# Fitting a Minibinder to an Anti-Sigma Factor Antagonist

How does a small protein grip a surface that is partly oily and partly charged? Our target, an anti-sigma factor antagonist from Streptosporangiaceae, offers helices rich in leucine and valine beside loops bearing a phenylalanine and acidic side chains. Burying hydrocarbon is generally favorable, but taking water away from a carboxylate has a price.

The target sequence: MTTPLEISVSEHKTVTVITLAGELDIATGDMVRSVVKELVGEGRTRVVIDASPLRFCDASGLEALLDSRAYILSVGGSLRLAGVHGVLALVLDVTGLRDLFVINKTPAESVTALSVTRQLSVV

The starting binder, 66 residues long: MKILIVRNGIPRVEPLTEEELEALFKDDDIDTKIYEDKDYYLVVFYWKDGTISPFIPRKGSGIKIR

Computed backbone of the complex, before any changes:
């Protein structure tokens, strides 16, 4: 009812896709952080965040994505964004922050890329 | 509310009060660009030092934009 964010998690071989449907903001950002923390705790460190059904993202929402990125990278994992559009795409464009993320057009492309590449071990 | 602050490509998200937001709109050293959508605005503050801050207020929130 109140929160318009639904999070779906699916496994594709060794790659986990987190699908964000709705609005990512101060009220829902902790949901994303919690899912990522749980996945990492289970050894799932090849992650795709699919923003295709995401309708809104503000500064708090982007903070959640940045925190999730930092956490995954800190354990030697890999994060890709897919389906970036709308306000999220515009914010990444105007700020130059797009370069912080590896972005694919579709989640299927992200899954393929992470399935054939070794896990990134930087930081 | 919060605002994203990007300086030298490094993002930080900081708390922001309504008074602080009003001060940003009045600051002579900040250029502002405003984009409007159905349910929100995208307001981008540009500092002279190259800092960029997007702010995305929802319409009807009571937040005034210049």
């Amino acid at each position: 009812m109140t929160t318009p964010l639904e999070i779906s998690v699916s496994e594709h071989k060794t790659v986990t896709v987190i699908t964000l449907a709705g609005e990512l903001d101060i009220a829902t950002g902790d949901m994303v952080r919690s899912v990522v923390k749980e996945l990492v705790g289970e050894g799932r460190t090849r992650v795709v965040i699919d923003a295709s059904p995401l309708r809104f993202c503000d500064a708090s929402g982007l903070e959640a994505l940045l925190d999730s990125r930092a956490y995954i990278l800190s354990v030697g994992g890999s994060l890709r964004l897919a389906g970036v559009h709308g306000v999220l795409a515009l914010v990444l464009d105007v700020t130059g922050l797009r370069d912080l993320f590896v972005i694919n057009k579709t989640p299927a492309e992200s899954v393929t890329a992470l399935s054939v590449t070794r896990q990134l071990s930087v930081v | 509310m919060k605002i994203l602050i990007v300086r030298n490509g490094i993002p930080r998200v900081e708390p922001l009060t309504e008074e602080e937001l009003e001060a940003l709109f009045k600051d002579d050293d900040i250029d502002t660009k405003i984009y409007e959508d159905k349910d929100y605005y995208l307001v981008v503050f540009y500092w002279k030092d190259g800092t960029i801050s997007p702010f995305i207020p929802r319409k009807g929130s009571g937040i005034k934009i210049r």

Every structure and outcome here is a computed prediction, and none comes from an experiment. Each step mutates the working design, the best binder so far, and is compared with it. Target residues are always identified as such; all others belong to the binder.

## Step 1: Lys2→Gln/Leu4→Ala

Problem: How does the Lys2→Gln/Leu4→Ala variant bind compared with the starting design?

Solution: It is predicted to bind about as well. In the first strand, Lys2 gives up a salt bridge with target Glu63, and Ala4 only grazes target Leu62, against which leucine rests. The thinner contacts do not explain the even result. We keep the starting design.

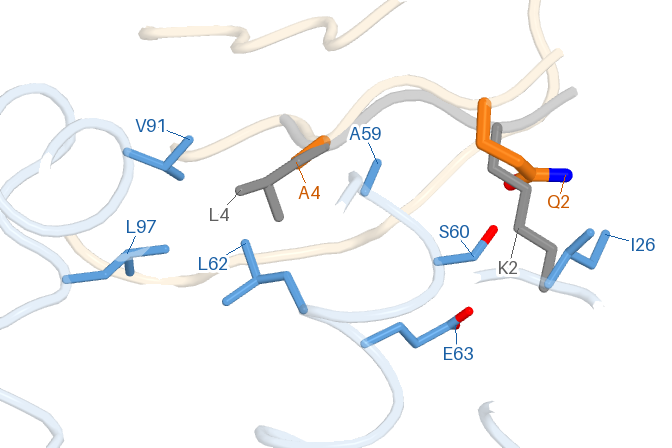
Lys2→Gln/Leu4→Ala, with old side chains gray, new ones orange, and target residues, including Leu62 and Glu63, blue. Throughout, dashed lines are the polar contacts of just the one model drawn; the text goes by what most predictions agree on, which may be fewer bonds.

## Step 2: Pro54→Arg/Arg58→Gln

Problem: Would Pro54→Arg/Arg58→Gln help or hurt the interaction?

Solution: Hurt, and badly, the prediction says. Pro54, in the fifth strand, lies against target Val91 and Thr95, while the loop residue Arg58 forms salt bridges with target Glu23 and Asp25 and leans on target Phe56. The variant cannot be placed reliably on the target, so we can only infer the trouble: a bulky charge in a largely nonpolar spot, the loss of a well-paired charge, or both. Neither mutation stays.

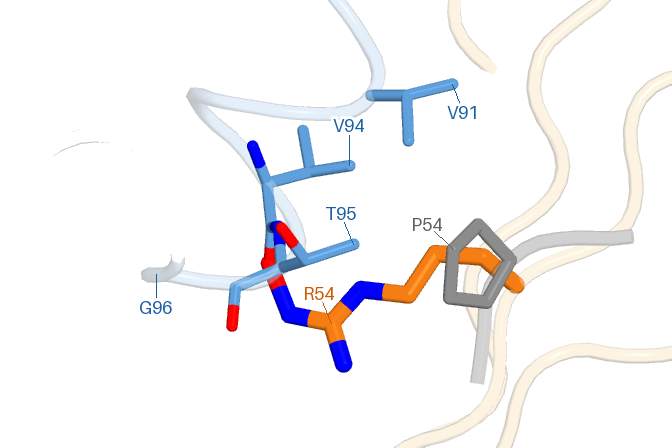
Pro54→Arg beside target Val91, Val94 and Thr95.

## Step 3: Tyr40→Trp

Problem: Which binds more tightly, the Tyr40→Trp variant or the working design?

Solution: The variant, by prediction. From its loop, Tyr40 touches target Phe56 and Val87; tryptophan instead covers target Gly86, Val87 and Leu90. The broader indole ring probably buries more of this nonpolar stretch. Trp40 joins the working design.

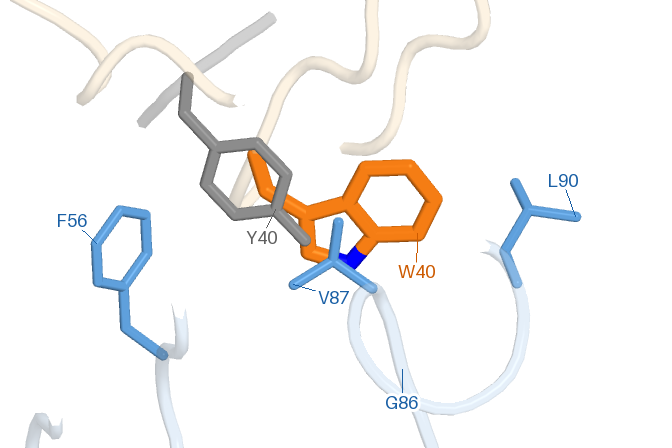
Tyr40→Trp with target Phe56, Gly86, Val87 and Leu90.

## Step 4: Pro54→Asn/Ile56→Arg

Problem: What does Pro54→Asn/Ile56→Arg do to binding?

Solution: It severely impairs predicted binding. Asn54 hardly reaches proline's partners, target Val91 and Thr95. In the following loop, Arg56 retains isoleucine's contacts with target Phe56, Asp58 and Val87 but loses target Val91, and Trp40 slips off target Gly86 and Leu90. Polar groups seem ill suited to this greasy patch, though we cannot divide the blame. We discard both.

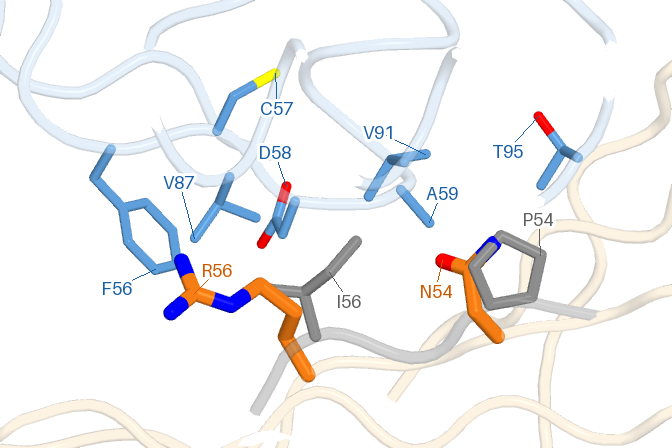
Pro54→Asn/Ile56→Arg among target Phe56, Asp58, Val87, Val91 and Thr95.

## Step 5: Ile56→Thr/Arg58→Tyr

Problem: Is Ile56→Thr/Arg58→Tyr worth making?

Solution: Probably not; binding is predicted to fall. The smaller Thr56 no longer reaches target Val91. Tyr58 hydrogen-bonds to target Glu23 and still meets target Phe56, but the salt bridges are gone, and Trp40 trades target Leu90 for target Phe56. Lost charge pairing and reduced burial are both plausible costs. The working design stands.

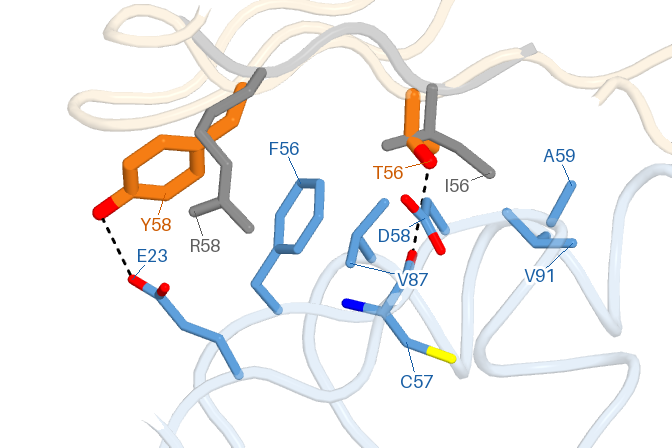
Ile56→Thr/Arg58→Tyr near target Glu23, Phe56, Val87 and Val91.

## Step 6: Val6→Ile/Trp40→Tyr

Problem: Is there any binding benefit from Val6→Ile/Trp40→Tyr?

Solution: None; the pair is a predicted liability. In the first strand, Ile6 meets target Thr95 and Leu97 just as valine does. Tyr40 hydrogen-bonds to the backbone of target Val87 but lets go of target Leu90. Elsewhere, Val13 loses target Ala59 and Ile52 loses target Thr95. Step 3 suggests that removing tryptophan accounts for at least part of the decline. We keep Val6 and Trp40.

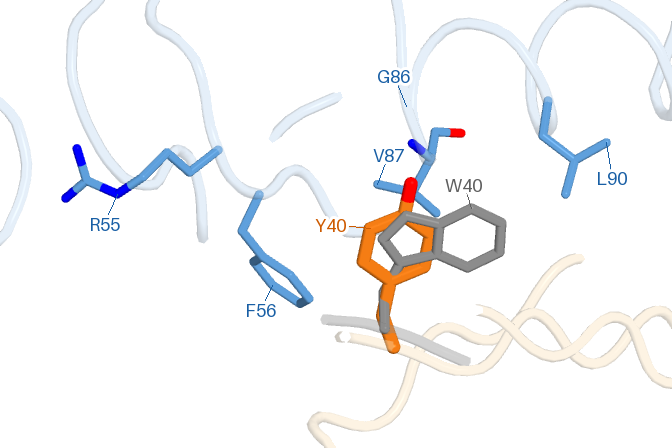
Trp40→Tyr with target Gly86, Val87 and Leu90.

## Step 7: Ile52→Lys/Arg58→Met

Problem: How does the Ile52→Lys/Arg58→Met variant bind relative to the working design?

Solution: Far more weakly, as modelled. Lys52 preserves the fifth strand's contact with target Thr95 but puts a charge where there was only hydrocarbon. Met58 still rests on target Phe56, yet cannot pair with target Glu23 and Asp25. Trp40 picks up target Phe56, apparently too little compensation. We set both mutations aside.

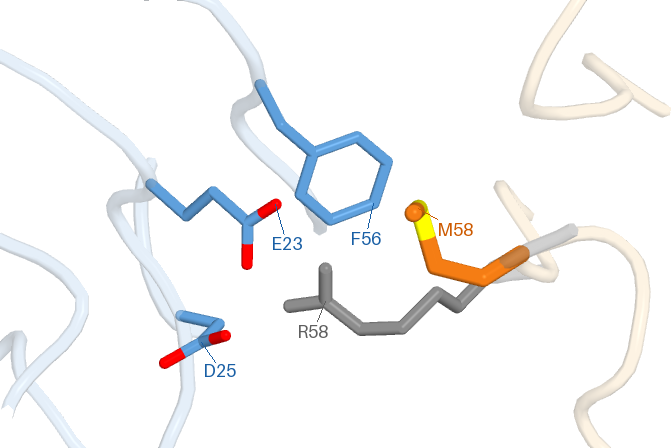
Arg58→Met facing target Glu23, Asp25 and Phe56.

## Step 8: Trp47→Phe/Ile63→Val

Problem: Would Trp47→Phe/Ile63→Val help or hurt?

Solution: Help, according to the prediction. Neither position 47, in the fourth strand, nor position 63, in a loop, holds a lasting contact with the target before or after. Trp40 shifts from target Gly86 to target Phe56, but the contacts offer no clear explanation for the gain. Both mutations enter the working design.

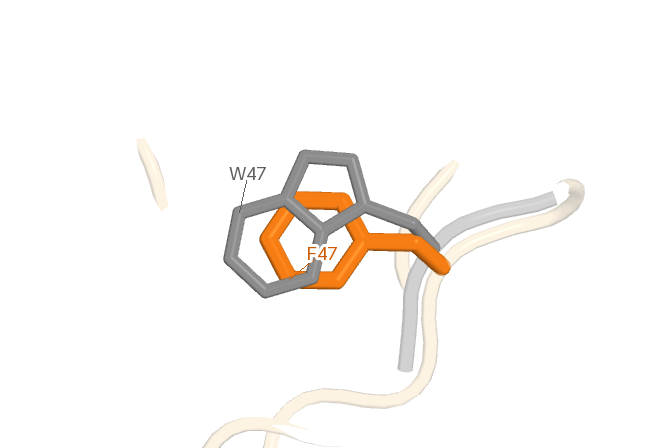
Trp47→Phe, with no target residue near enough to draw.

## Step 9: Val6→Tyr/Tyr35→Asp

Problem: Which holds the target more tightly, the Val6→Tyr/Tyr35→Asp variant or the working design?

Solution: The working design, by a wide predicted margin, so it stays. Tyr6 keeps valine's partners, target Thr95 and Leu97, and Leu4 gains target Leu97. In the third strand, Asp35 loses tyrosine's light touch on target Val94. These modest changes hardly explain so large a drop; crowding at position 6 or a carboxylate near a nonpolar surface might.

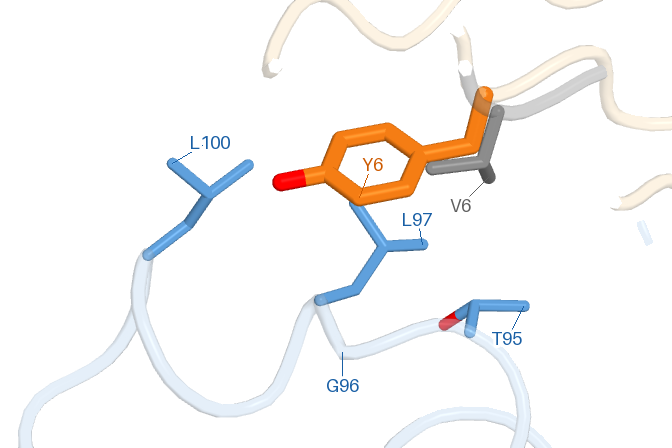
Val6→Tyr beside target Thr95, Leu97 and Leu100.

## Step 10: Val6→Met/Arg58→Asn

Problem: What effect does Val6→Met/Arg58→Asn have on binding?

Solution: It is expected to impair it. Met6 still lies against target Thr95 and Leu97, although Ile52 loses target Thr95. The short, neutral Asn58 merely brushes target Asp25 and Phe56. The missing salt bridges are the natural suspect, but this pair does not isolate them. We carry neither mutation forward.

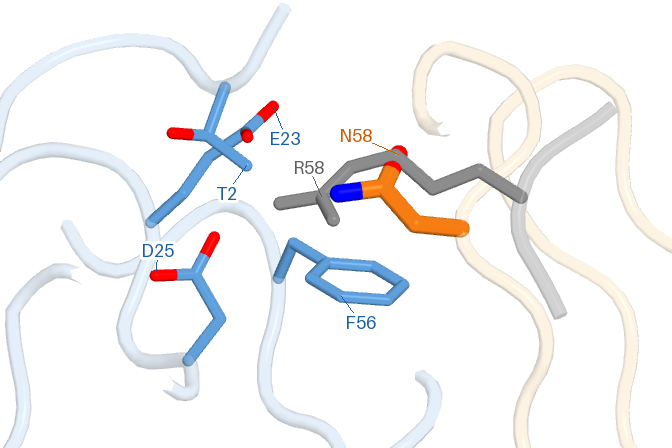
Arg58→Asn near target Glu23, Asp25 and Phe56.

## Step 11: Phe25→Leu/Pro54→Ala

Problem: Suppose we make Phe25→Leu/Pro54→Ala. Is it worth it?

Solution: Probably, yes; a large gain in binding is predicted. Position 25, in the first helix, has no stable target contact with either side chain. Where proline presses on target Thr95, Ala54 only skims target Ala59, Val91 and Thr95. The firmer contacts appear elsewhere: Leu4 gains target Thr95 and Leu97, and Tyr35 settles onto target Val94, while Val6 releases target Thr95.

Alanine is small and, unlike proline, has a backbone NH for strand pairing, so it may let the sheet seat better. Leu25 could also contribute through the fold. Both join the working design.

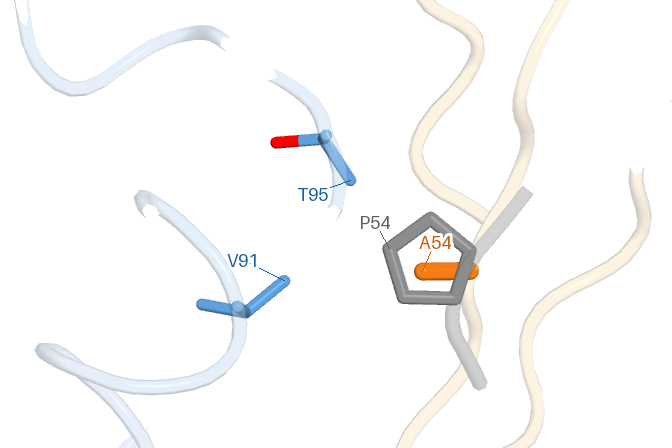
Pro54→Ala opposite target Val91 and Thr95.

## Step 12: Leu4→Tyr/Tyr35→Leu

Problem: Does Leu4→Tyr/Tyr35→Leu bring any binding benefit?

Solution: None; it is computed to be a serious liability. Tyr4 keeps leucine's contacts with target Leu62, Thr95 and Leu97 and adds target Val91, but its ring and hydroxyl may fit poorly there. Leu35 loses tyrosine's hold on target Leu90 and Val94. Either change could be costly, and we keep neither.

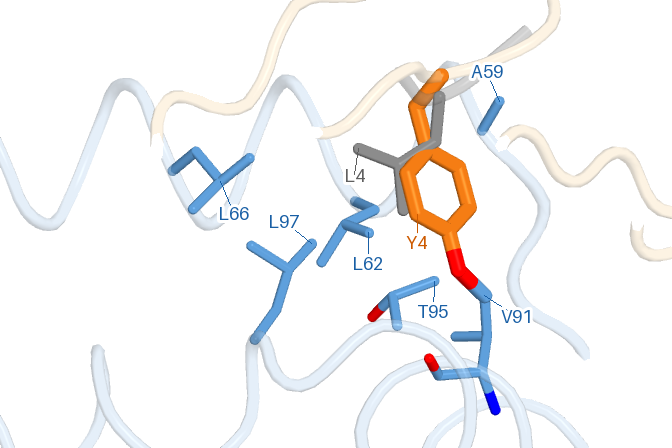
Leu4→Tyr among target Leu62, Val91, Thr95 and Leu97.

## Step 13: Tyr35→Arg/Ala54→Met

Problem: How does the Tyr35→Arg/Ala54→Met variant compare with the working design?

Solution: Its predicted binding is far weaker, and there is no trustworthy bound arrangement to inspect. Arginine replaces the ring covering target Leu90 and Val94 with a charged chain, while methionine adds bulk near target Val91 and Thr95. Either might prevent the surfaces from meeting. Tyr35 and Ala54 remain.

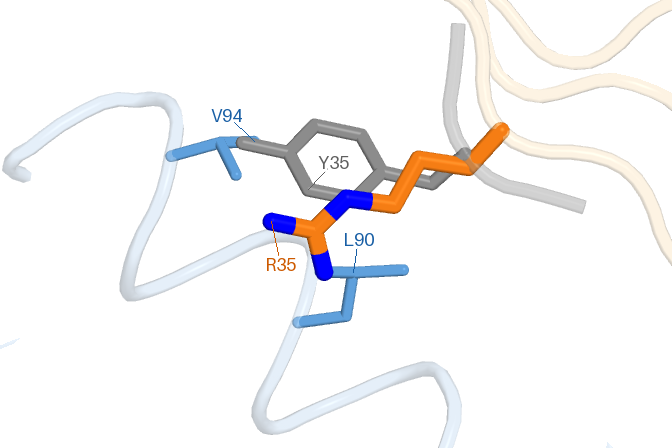
Tyr35→Arg beside target Leu90 and Val94.

## Step 14: Arg58→Asn

Problem: Would Arg58→Asn alone help or hurt?

Solution: It is predicted to hurt. Asn58 hydrogen-bonds to target Glu23 and rests on target Phe56, and Val6 regains target Thr95, but the salt bridges to target Glu23 and Asp25 disappear. With a single mutation we can assign the loss to position 58, where a neutral hydrogen bond appears a poor substitute for complementary charge. Arg58 stays.

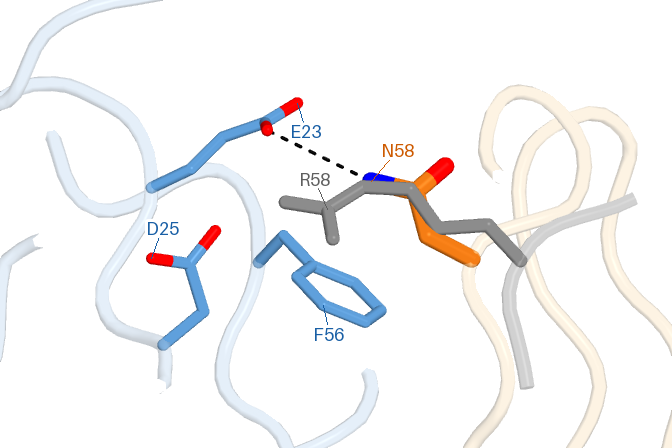
Arg58→Asn with target Glu23, Asp25 and Phe56.

## Step 15: Val44→Tyr/Arg58→Phe

Problem: Which binds more tightly, the Val44→Tyr/Arg58→Phe variant or the working design?

Solution: The prediction favors the working design, which we retain. In the fourth strand, Tyr44 sits against target Val94, which valine scarcely reaches, but Tyr35 loses that same partner. Val6 again picks up target Thr95. Phe58 meets target Phe56 while offering the neighboring acids no charge, probably repeating the penalty of step 14.

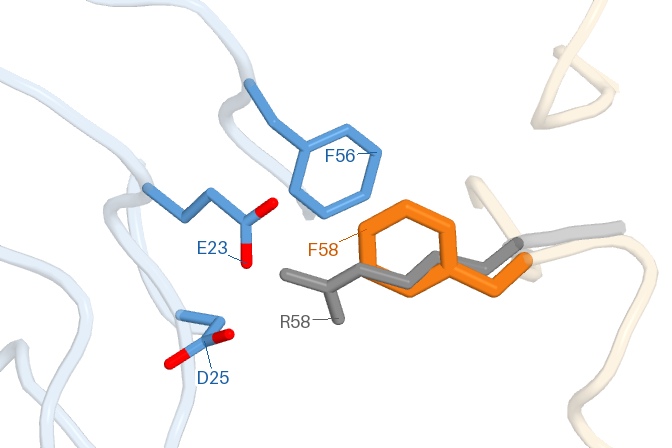
Arg58→Phe facing target Glu23, Asp25 and Phe56.

## Step 16: Ile3→Leu/Lys38→Glu

Problem: What does Ile3→Leu/Lys38→Glu do to binding?

Solution: It leaves predicted binding about the same. Position 3, in the first strand, only grazes target Ala59 with either isomer. Loop position 38 has no persistent target contact with either charge, which probably explains why the reversal is tolerated. The working design is unchanged.

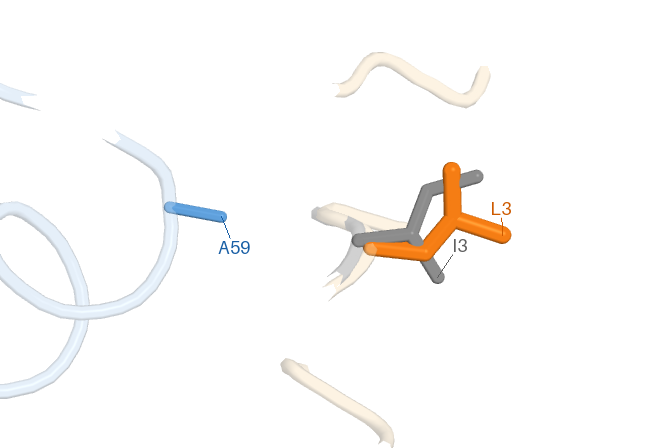
Ile3→Leu near target Ala59.

## Step 17: Leu42→Met/Lys64→Pro

Problem: Is Leu42→Met/Lys64→Pro worth making?

Solution: Not for binding; little change is expected. In the fourth strand, methionine covers target Leu90 and Val91 as leucine does, consistent with their similar size and nonpolar character. Loop position 64 makes no steady contact in either form, and Val6 regains target Thr95 without evident benefit. We adopt neither mutation.

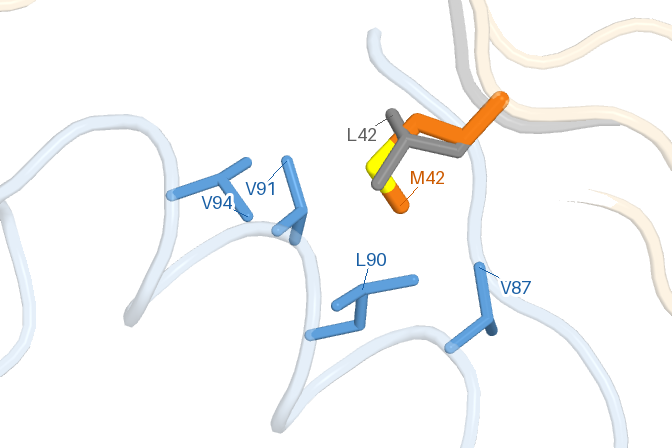
Leu42→Met among target Val87, Leu90, Val91 and Val94.

## What does this target want?

The best design of the series carries Phe25→Leu/Tyr40→Trp/Trp47→Phe/Pro54→Ala/Ile63→Val. It ranks far above the start, and its interface is predicted with confidence.

Its sequence: MKILIVRNGIPRVEPLTEEELEALLKDDDIDTKIYEDKDWYLVVFYFKDGTISAFIPRKGSGVKIR

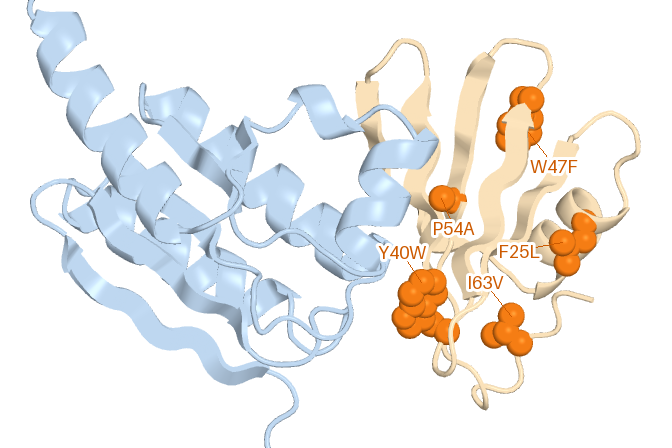
The final complex, with the target pale blue, the binder pale orange, and side chains that differ from the start as orange spheres.

The predictions favor a broad nonpolar face with positive charges placed at the target's acids. Leu4, Val6, Pro11 and Ile52 together cover target Leu62, Leu66, Thr95, Leu97 and Leu100, while Val13 meets target Ala59 and Glu63. Tyr35, Trp40, Leu42 and Ile56 share target Phe56, Val87, Leu90, Val91 and Val94.

The clearest preferences come from single mutations: tryptophan over tyrosine at position 40, and arginine over asparagine at position 58, facing target Glu23 and Asp25. Every variant lacking Arg58 fares worse, whereas the salt bridge from Lys2 to target Glu63 looks dispensable in the one pair that tests it.

Paired mutations give softer advice. The predictions favor a small residue at position 54, tyrosine at 35, and aliphatic side chains at 4, 6, 52 and 56, with leucine or methionine acceptable at 42. They disfavor variants that bring charged or polar groups into the nonpolar face, put tyrosine at 4 or 6, or add bulk at 54.